Interviewer: What is the target, and where does the binder sit?

Designer: The target is bL21, a protein of the large ribosomal subunit. An antibody Fv is modelled against a patch of its strands and adjoining loops. Every structure and outcome here is a computed prediction, with nothing measured in a lab.

Interviewer: The target sequence is: MYAVLQSGGKQHRVSEGQTVRLEKLDIATGETVEFDQVMMIANGDDIQIGGPFVTGGKITAEVVAHGRGDKVMIVKFRRRKYFRKHQGHRQWFTDVKITGIGA

The starting Fv is: VH: EVQLVQSGAEVKKPGASVKVSCKASGFTLTNNLIHWVRQRPGQGLEWIGWIVSKADLKMFDPKFQGKARITVDASISTAYLELSRLRSDDTAVYYCSRNWLPYWGQGTLVTVSS VL: AVVMTQTPLSLPVTLGQPASISCKSSQSLLNSKGEHGLNWFQQRPGQSPKRLIYLASKLDSGVPDRFSGSGSGTDFTLKISRVEAEDLGVYYCWQDYGETDTFGQGTKLEIK

How do they meet?

Designer: Numbering is sequential along each chain; H: and L: mark the binder's heavy and light chains, and target residues have no prefix. The heavy chain covers hydrophobic Val4, Met40, Ile47 and Ile49, while the light chain meets polar Arg13, Ser15, Glu16 and Asp45.

Interviewer: In CDR-L1, L:Asn31 rests against Glu16. What does L:N31S do?

Designer: It ranks lower, so the starting design remains the baseline, the best so far. Serine still touches Glu16, but H:Trp100 loses Gly44 and L:Asp60 approaches the like-charged Asp45, which may account for the drop.

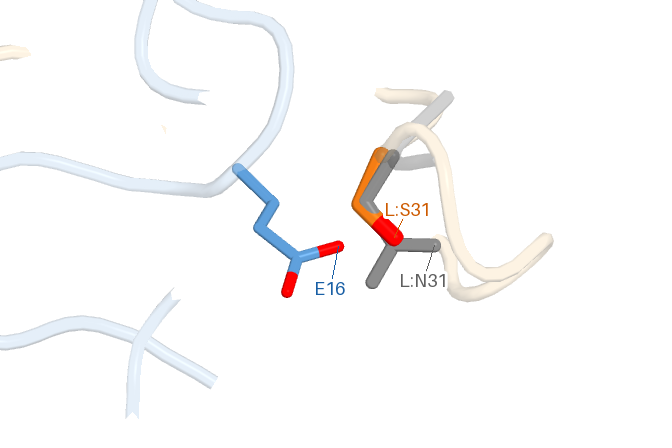
L:N31S beside Glu16, with the old side chain gray, the new one orange and the target blue. The close-ups each come from a single predicted structure, whose polar contacts are dashed; the text follows the consensus of the predictions, so the two can differ.

Interviewer: H:Ala55 in CDR-H2 grazes Met39, Ile49 and Gly50, while L:Gly37 has no steady contact. What about H:A55L with L:G37S?

Designer: Predicted binding is improved, and both edits join the baseline. Leucine packs against Met39, Ile49 and Pro52, and serine hydrogen-bonds to the Met1 backbone. Fuller hydrophobic coverage plausibly helps, though neither edit can be credited alone.

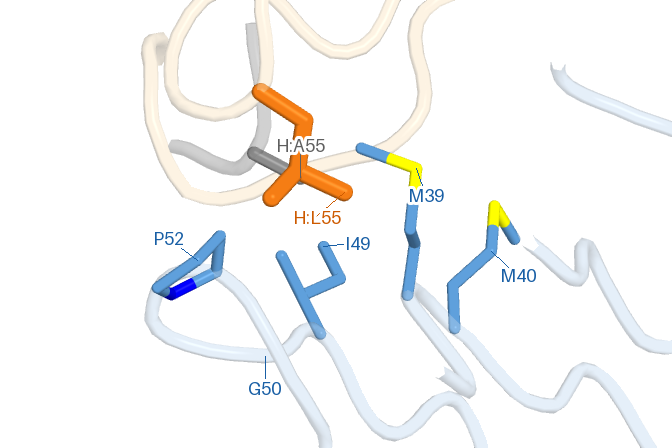
H:A55L with Met39, Met40, Ile49, Gly50 and Pro52.

Interviewer: H:Pro102 in CDR-H3 has no steady partner, and L:Glu99 in CDR-L3 brushes Arg13 and Gln18. How do H:P102D and L:E99P fare?

Designer: This variant ranks higher and becomes the baseline. The backbone of L:Pro99 hydrogen-bonds to Arg13, and H:Trp100 gains Ile47, while H:Asp102 makes no steady contact. The loops may sit better, but which edit matters is unclear.

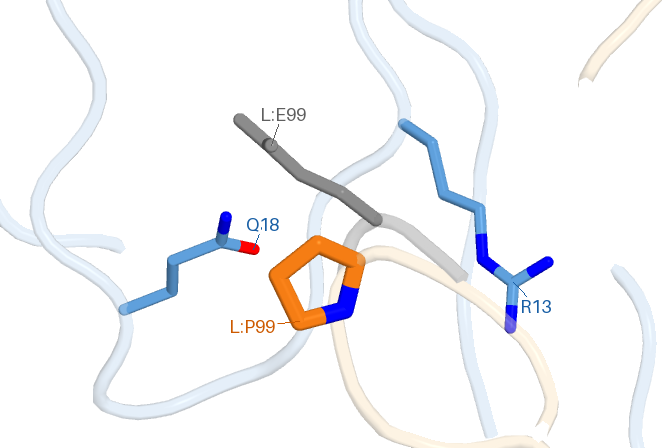
L:E99P with Arg13 and Gln18.

Interviewer: In this baseline, L:Lys33 in CDR-L1 only skims Met1 and Ile101. What follows from L:K33M?

Designer: Predicted binding is greatly reduced, so lysine stays. Methionine lies against Met1, and the contacts don't explain the loss. The charge may matter, since the lysine pairs with Glu16 in the starting design.

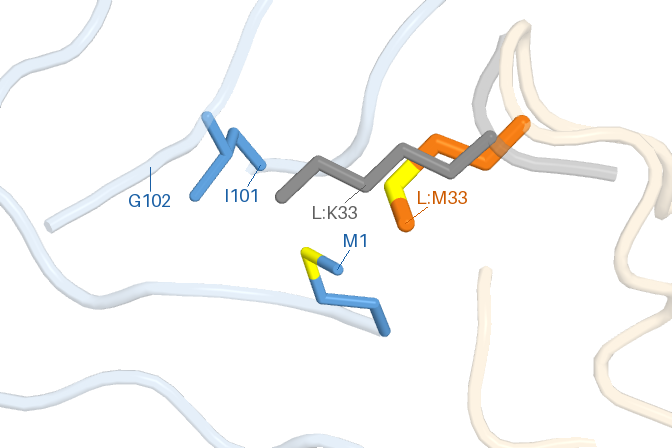
L:K33M with Met1, Ile101 and Gly102.

Interviewer: H:Trp100 in CDR-H3 lies across Gly44, Asp45, Asp46 and Ile47. And H:W100A?

Designer: It is predicted to strengthen binding and is carried forward. Alanine keeps only Gly44. H:Lys54 gains Ile49, although H:Leu33 loses Ile47 and H:Asp102 nears the like-charged Asp45. Perhaps a bulky aromatic ring fits this acidic loop poorly, despite touching more of it.

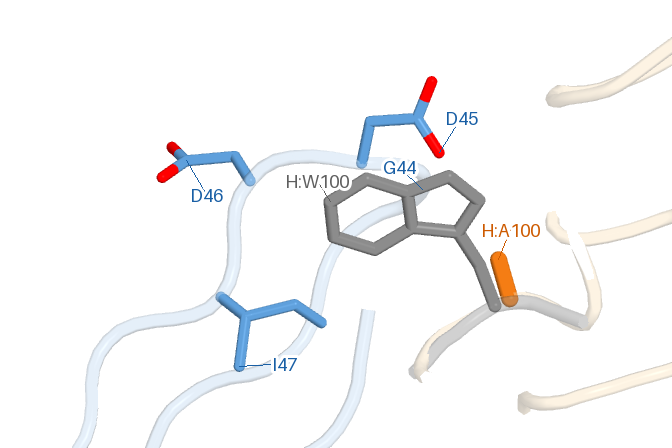
H:W100A with Gly44, Asp45, Asp46 and Ile47.

Interviewer: L:Asp96 grazes Tyr2 and Arg13, and L:Pro99 has its backbone bond to Arg13. What happens with L:D96N and L:P99E?

Designer: Predicted binding is unchanged, and the baseline stands. Asparagine stays peripheral, and glutamate keeps the backbone bond, which evidently doesn't require proline.

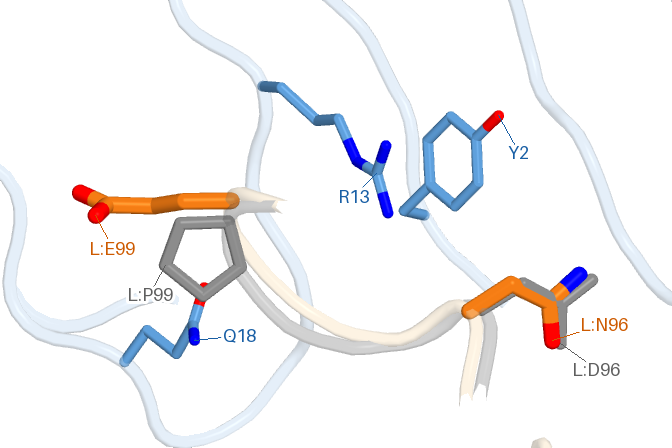
L:P99E and L:D96N with Tyr2, Arg13 and Gln18.

Interviewer: What if that same proline, bonded to Arg13, changes alone, as L:P99V?

Designer: The variant ranks about level, so proline remains. Valine makes the same bond, as one might expect of a contact through the main chain.

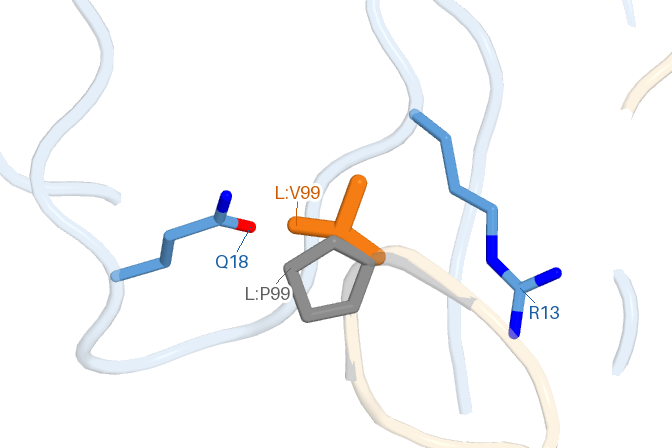
L:P99V with Arg13 and Gln18.

Interviewer: H:Asn99 in CDR-H3 leans on Ile47. How does H:N99I compare?

Designer: It leaves predicted binding unchanged and isn't kept. Isoleucine touches both Ile47 and Asp45, but extra hydrocarbon beside a charged residue may offer little.

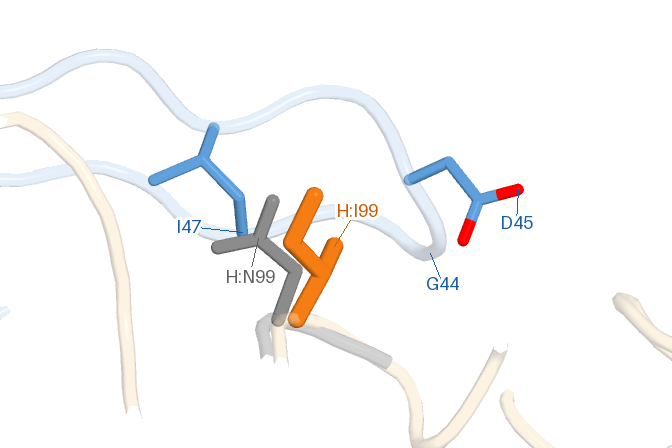
H:N99I with Gly44, Asp45 and Ile47.

Interviewer: L:Ser37 in CDR-L1 hydrogen-bonds to the Met1 backbone. What does L:S37F bring?

Designer: It ranks about the same, and serine stays. The ring trades that bond for packing against Met1 and Asn43. H:Ala100 gains a backbone bond to Asp45, while L:Glu35 loses its bond to Asn43, so gains and losses may cancel.

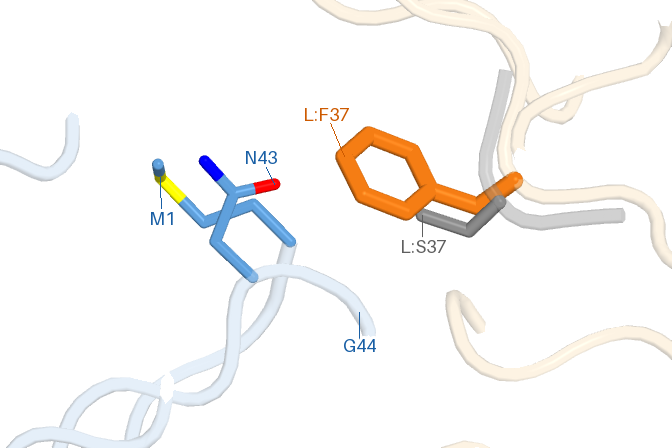
L:S37F with Met1, Asn43 and Gly44.

Interviewer: L:Thr100 in CDR-L3 hardly reaches Arg13. What about L:T100Y?

Designer: Predicted binding is unchanged, as is the baseline. Tyrosine scarcely reaches Arg13 either, suggesting that this side chain contributes little.

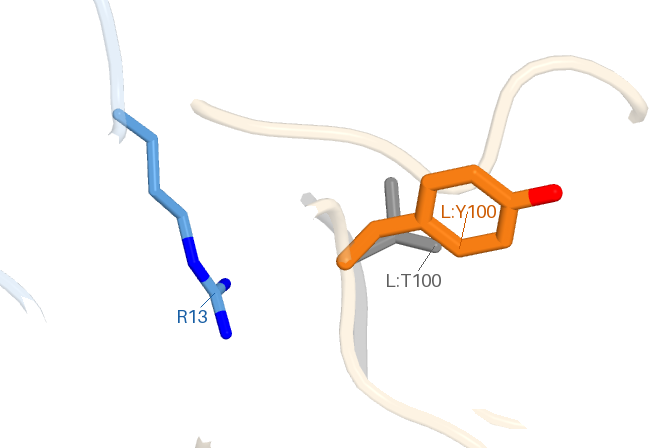
L:T100Y beside Arg13.

Interviewer: H:Leu33 in CDR-H1 sits against Met40. Where does H:L33V rank?

Designer: About level with the baseline, so it isn't adopted. The shorter valine only brushes Tyr2, Met40 and Ile47. H:Val52 picks up Met40 and H:Trp50 swaps Tyr2 for Val4, so neighbours seem to compensate.

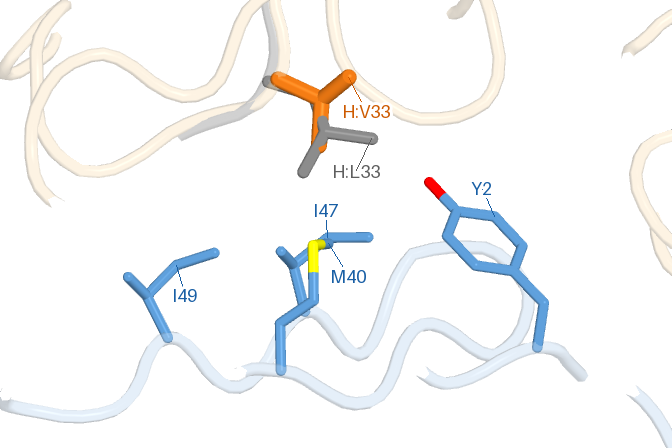
H:L33V with Tyr2, Met40, Ile47 and Ile49.

Interviewer: In CDR-H2, H:Val52 touches Ile49, and H:Leu57 covers Val4, Gln11 and Met40. What comes of H:V52L with H:L57I?

Designer: The pair leaves predicted binding unchanged, and neither is kept. H:Leu52 spans Met40 and Ile49, while H:Ile57 meets Val4 and Met39. The patch stays under hydrophobic side chains, which is probably enough.

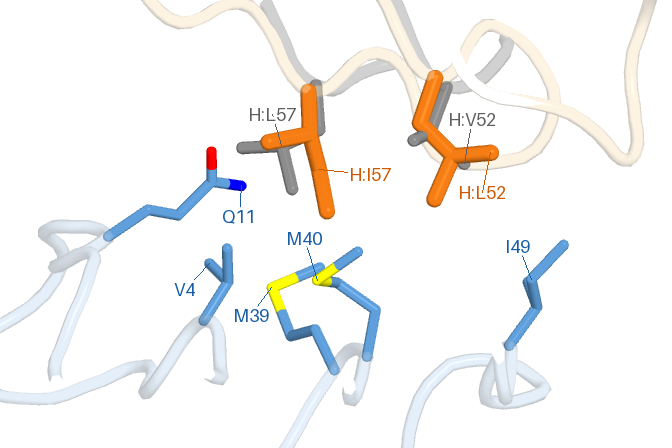
H:L57I and H:V52L with Val4, Gln11, Met39, Met40 and Ile49.

Interviewer: L:Asp101 in CDR-L3 forms a salt bridge with Arg13. And L:D101E?

Designer: The ranking holds about steady, so aspartate remains. Glutamate preserves the bridge and also lies against Arg13, suggesting that either length of acid serves.

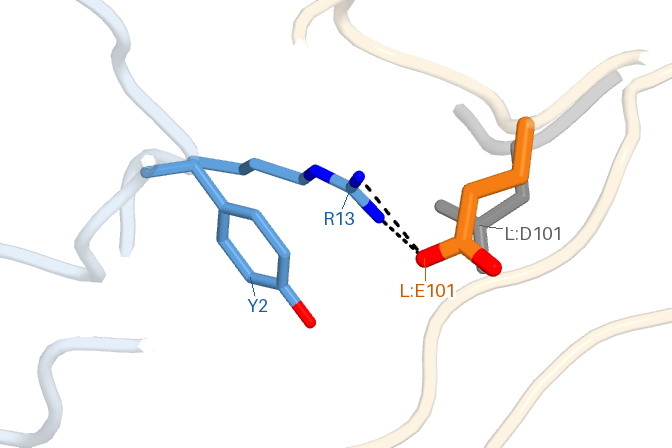
L:D101E with Tyr2 and Arg13.

Interviewer: H:Asn31 in CDR-H1 skims Ile49, and L:Leu59 in CDR-L2 has no steady contact. What do H:N31D and L:L59R do?

Designer: Predicted binding is unchanged, and both are set aside. Aspartate still only skims Ile49 and arginine finds no partner, so these charges are probably too peripheral to count.

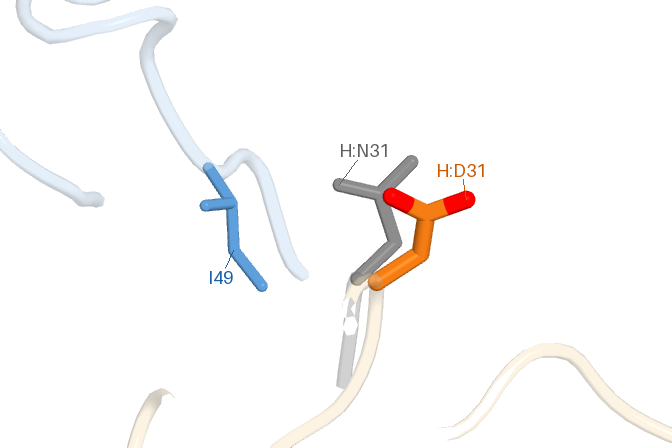
H:N31D beside Ile49.

Interviewer: H:Leu57 covers Val4, Gln11 and Met40. L:Tyr97 rests on Ser15, bonds to it through its own backbone, and hydrogen-bonds to the Glu16 backbone. What about H:L57R with L:Y97F?

Designer: Together they are predicted to weaken binding, so the baseline stands. Arginine retains only Gln11, and phenylalanine keeps Ser15 but, lacking the hydroxyl, loses the Glu16 bond. The lost hydrophobic packing, the lost bond or both could be responsible.

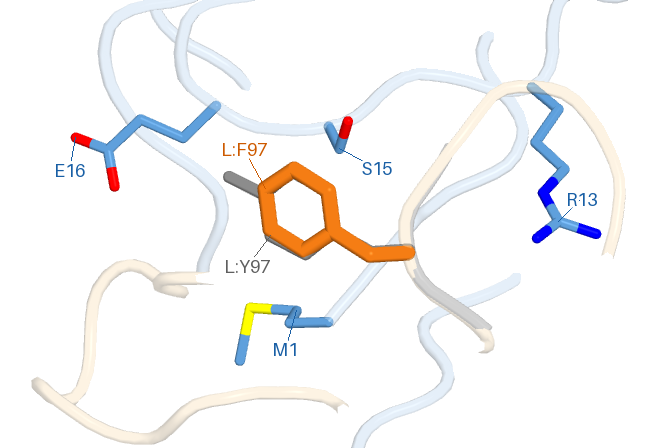
L:Y97F with Met1, Arg13, Ser15 and Glu16.

Interviewer: Which design is best overall?

Designer: The one carrying H:A55L, H:W100A, H:P102D, L:G37S and L:E99P, which ranks far higher than the start and has a confidently predicted interface. Its sequence is: VH: EVQLVQSGAEVKKPGASVKVSCKASGFTLTNNLIHWVRQRPGQGLEWIGWIVSKLDLKMFDPKFQGKARITVDASISTAYLELSRLRSDDTAVYYCSRNALDYWGQGTLVTVSS VL: AVVMTQTPLSLPVTLGQPASISCKSSQSLLNSKGEHSLNWFQQRPGQSPKRLIYLASKLDSGVPDRFSGSGSGTDFTLKISRVEAEDLGVYYCWQDYGPTDTFGQGTKLEIK

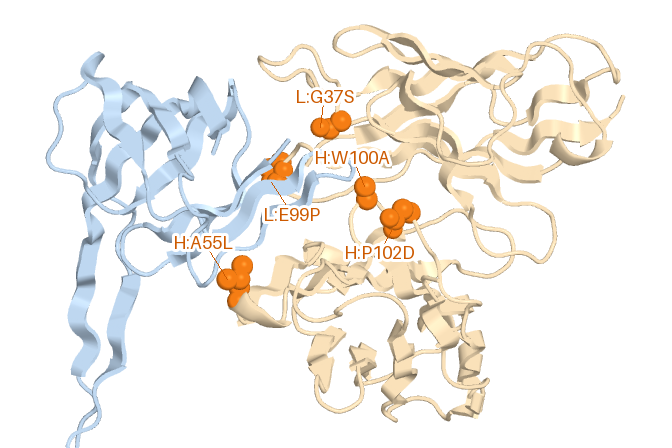
The final complex, with the target pale blue, the binder pale orange and side chains that differ from the start as orange spheres.

Interviewer: So what does this target want from a binder?

Designer: The predictions favor hydrophobic side chains at H:52, H:55 and H:57, alongside H:Trp50, covering the patch around Val4, Met39, Met40 and Ile49, with some freedom in shape. Against the loop at Gly44 and Asp45, they prefer small alanine to tryptophan at H:100, while L:Arg51 pairs with Asp45.

On the polar side, the favored designs keep an acid at L:101 for Arg13, CDR-L3 backbone bonds to Arg13 and Ser15, and hydrogen bonds from L:Ser32 and L:Tyr97 to Glu16. Positions L:37, L:99 and L:100 tolerate quite different side chains.

The predictions argue most strongly against replacing L:Lys33 with methionine. They also disfavor shortening L:Asn31 to serine, and combining arginine at H:57 with loss of the L:Tyr97 hydroxyl.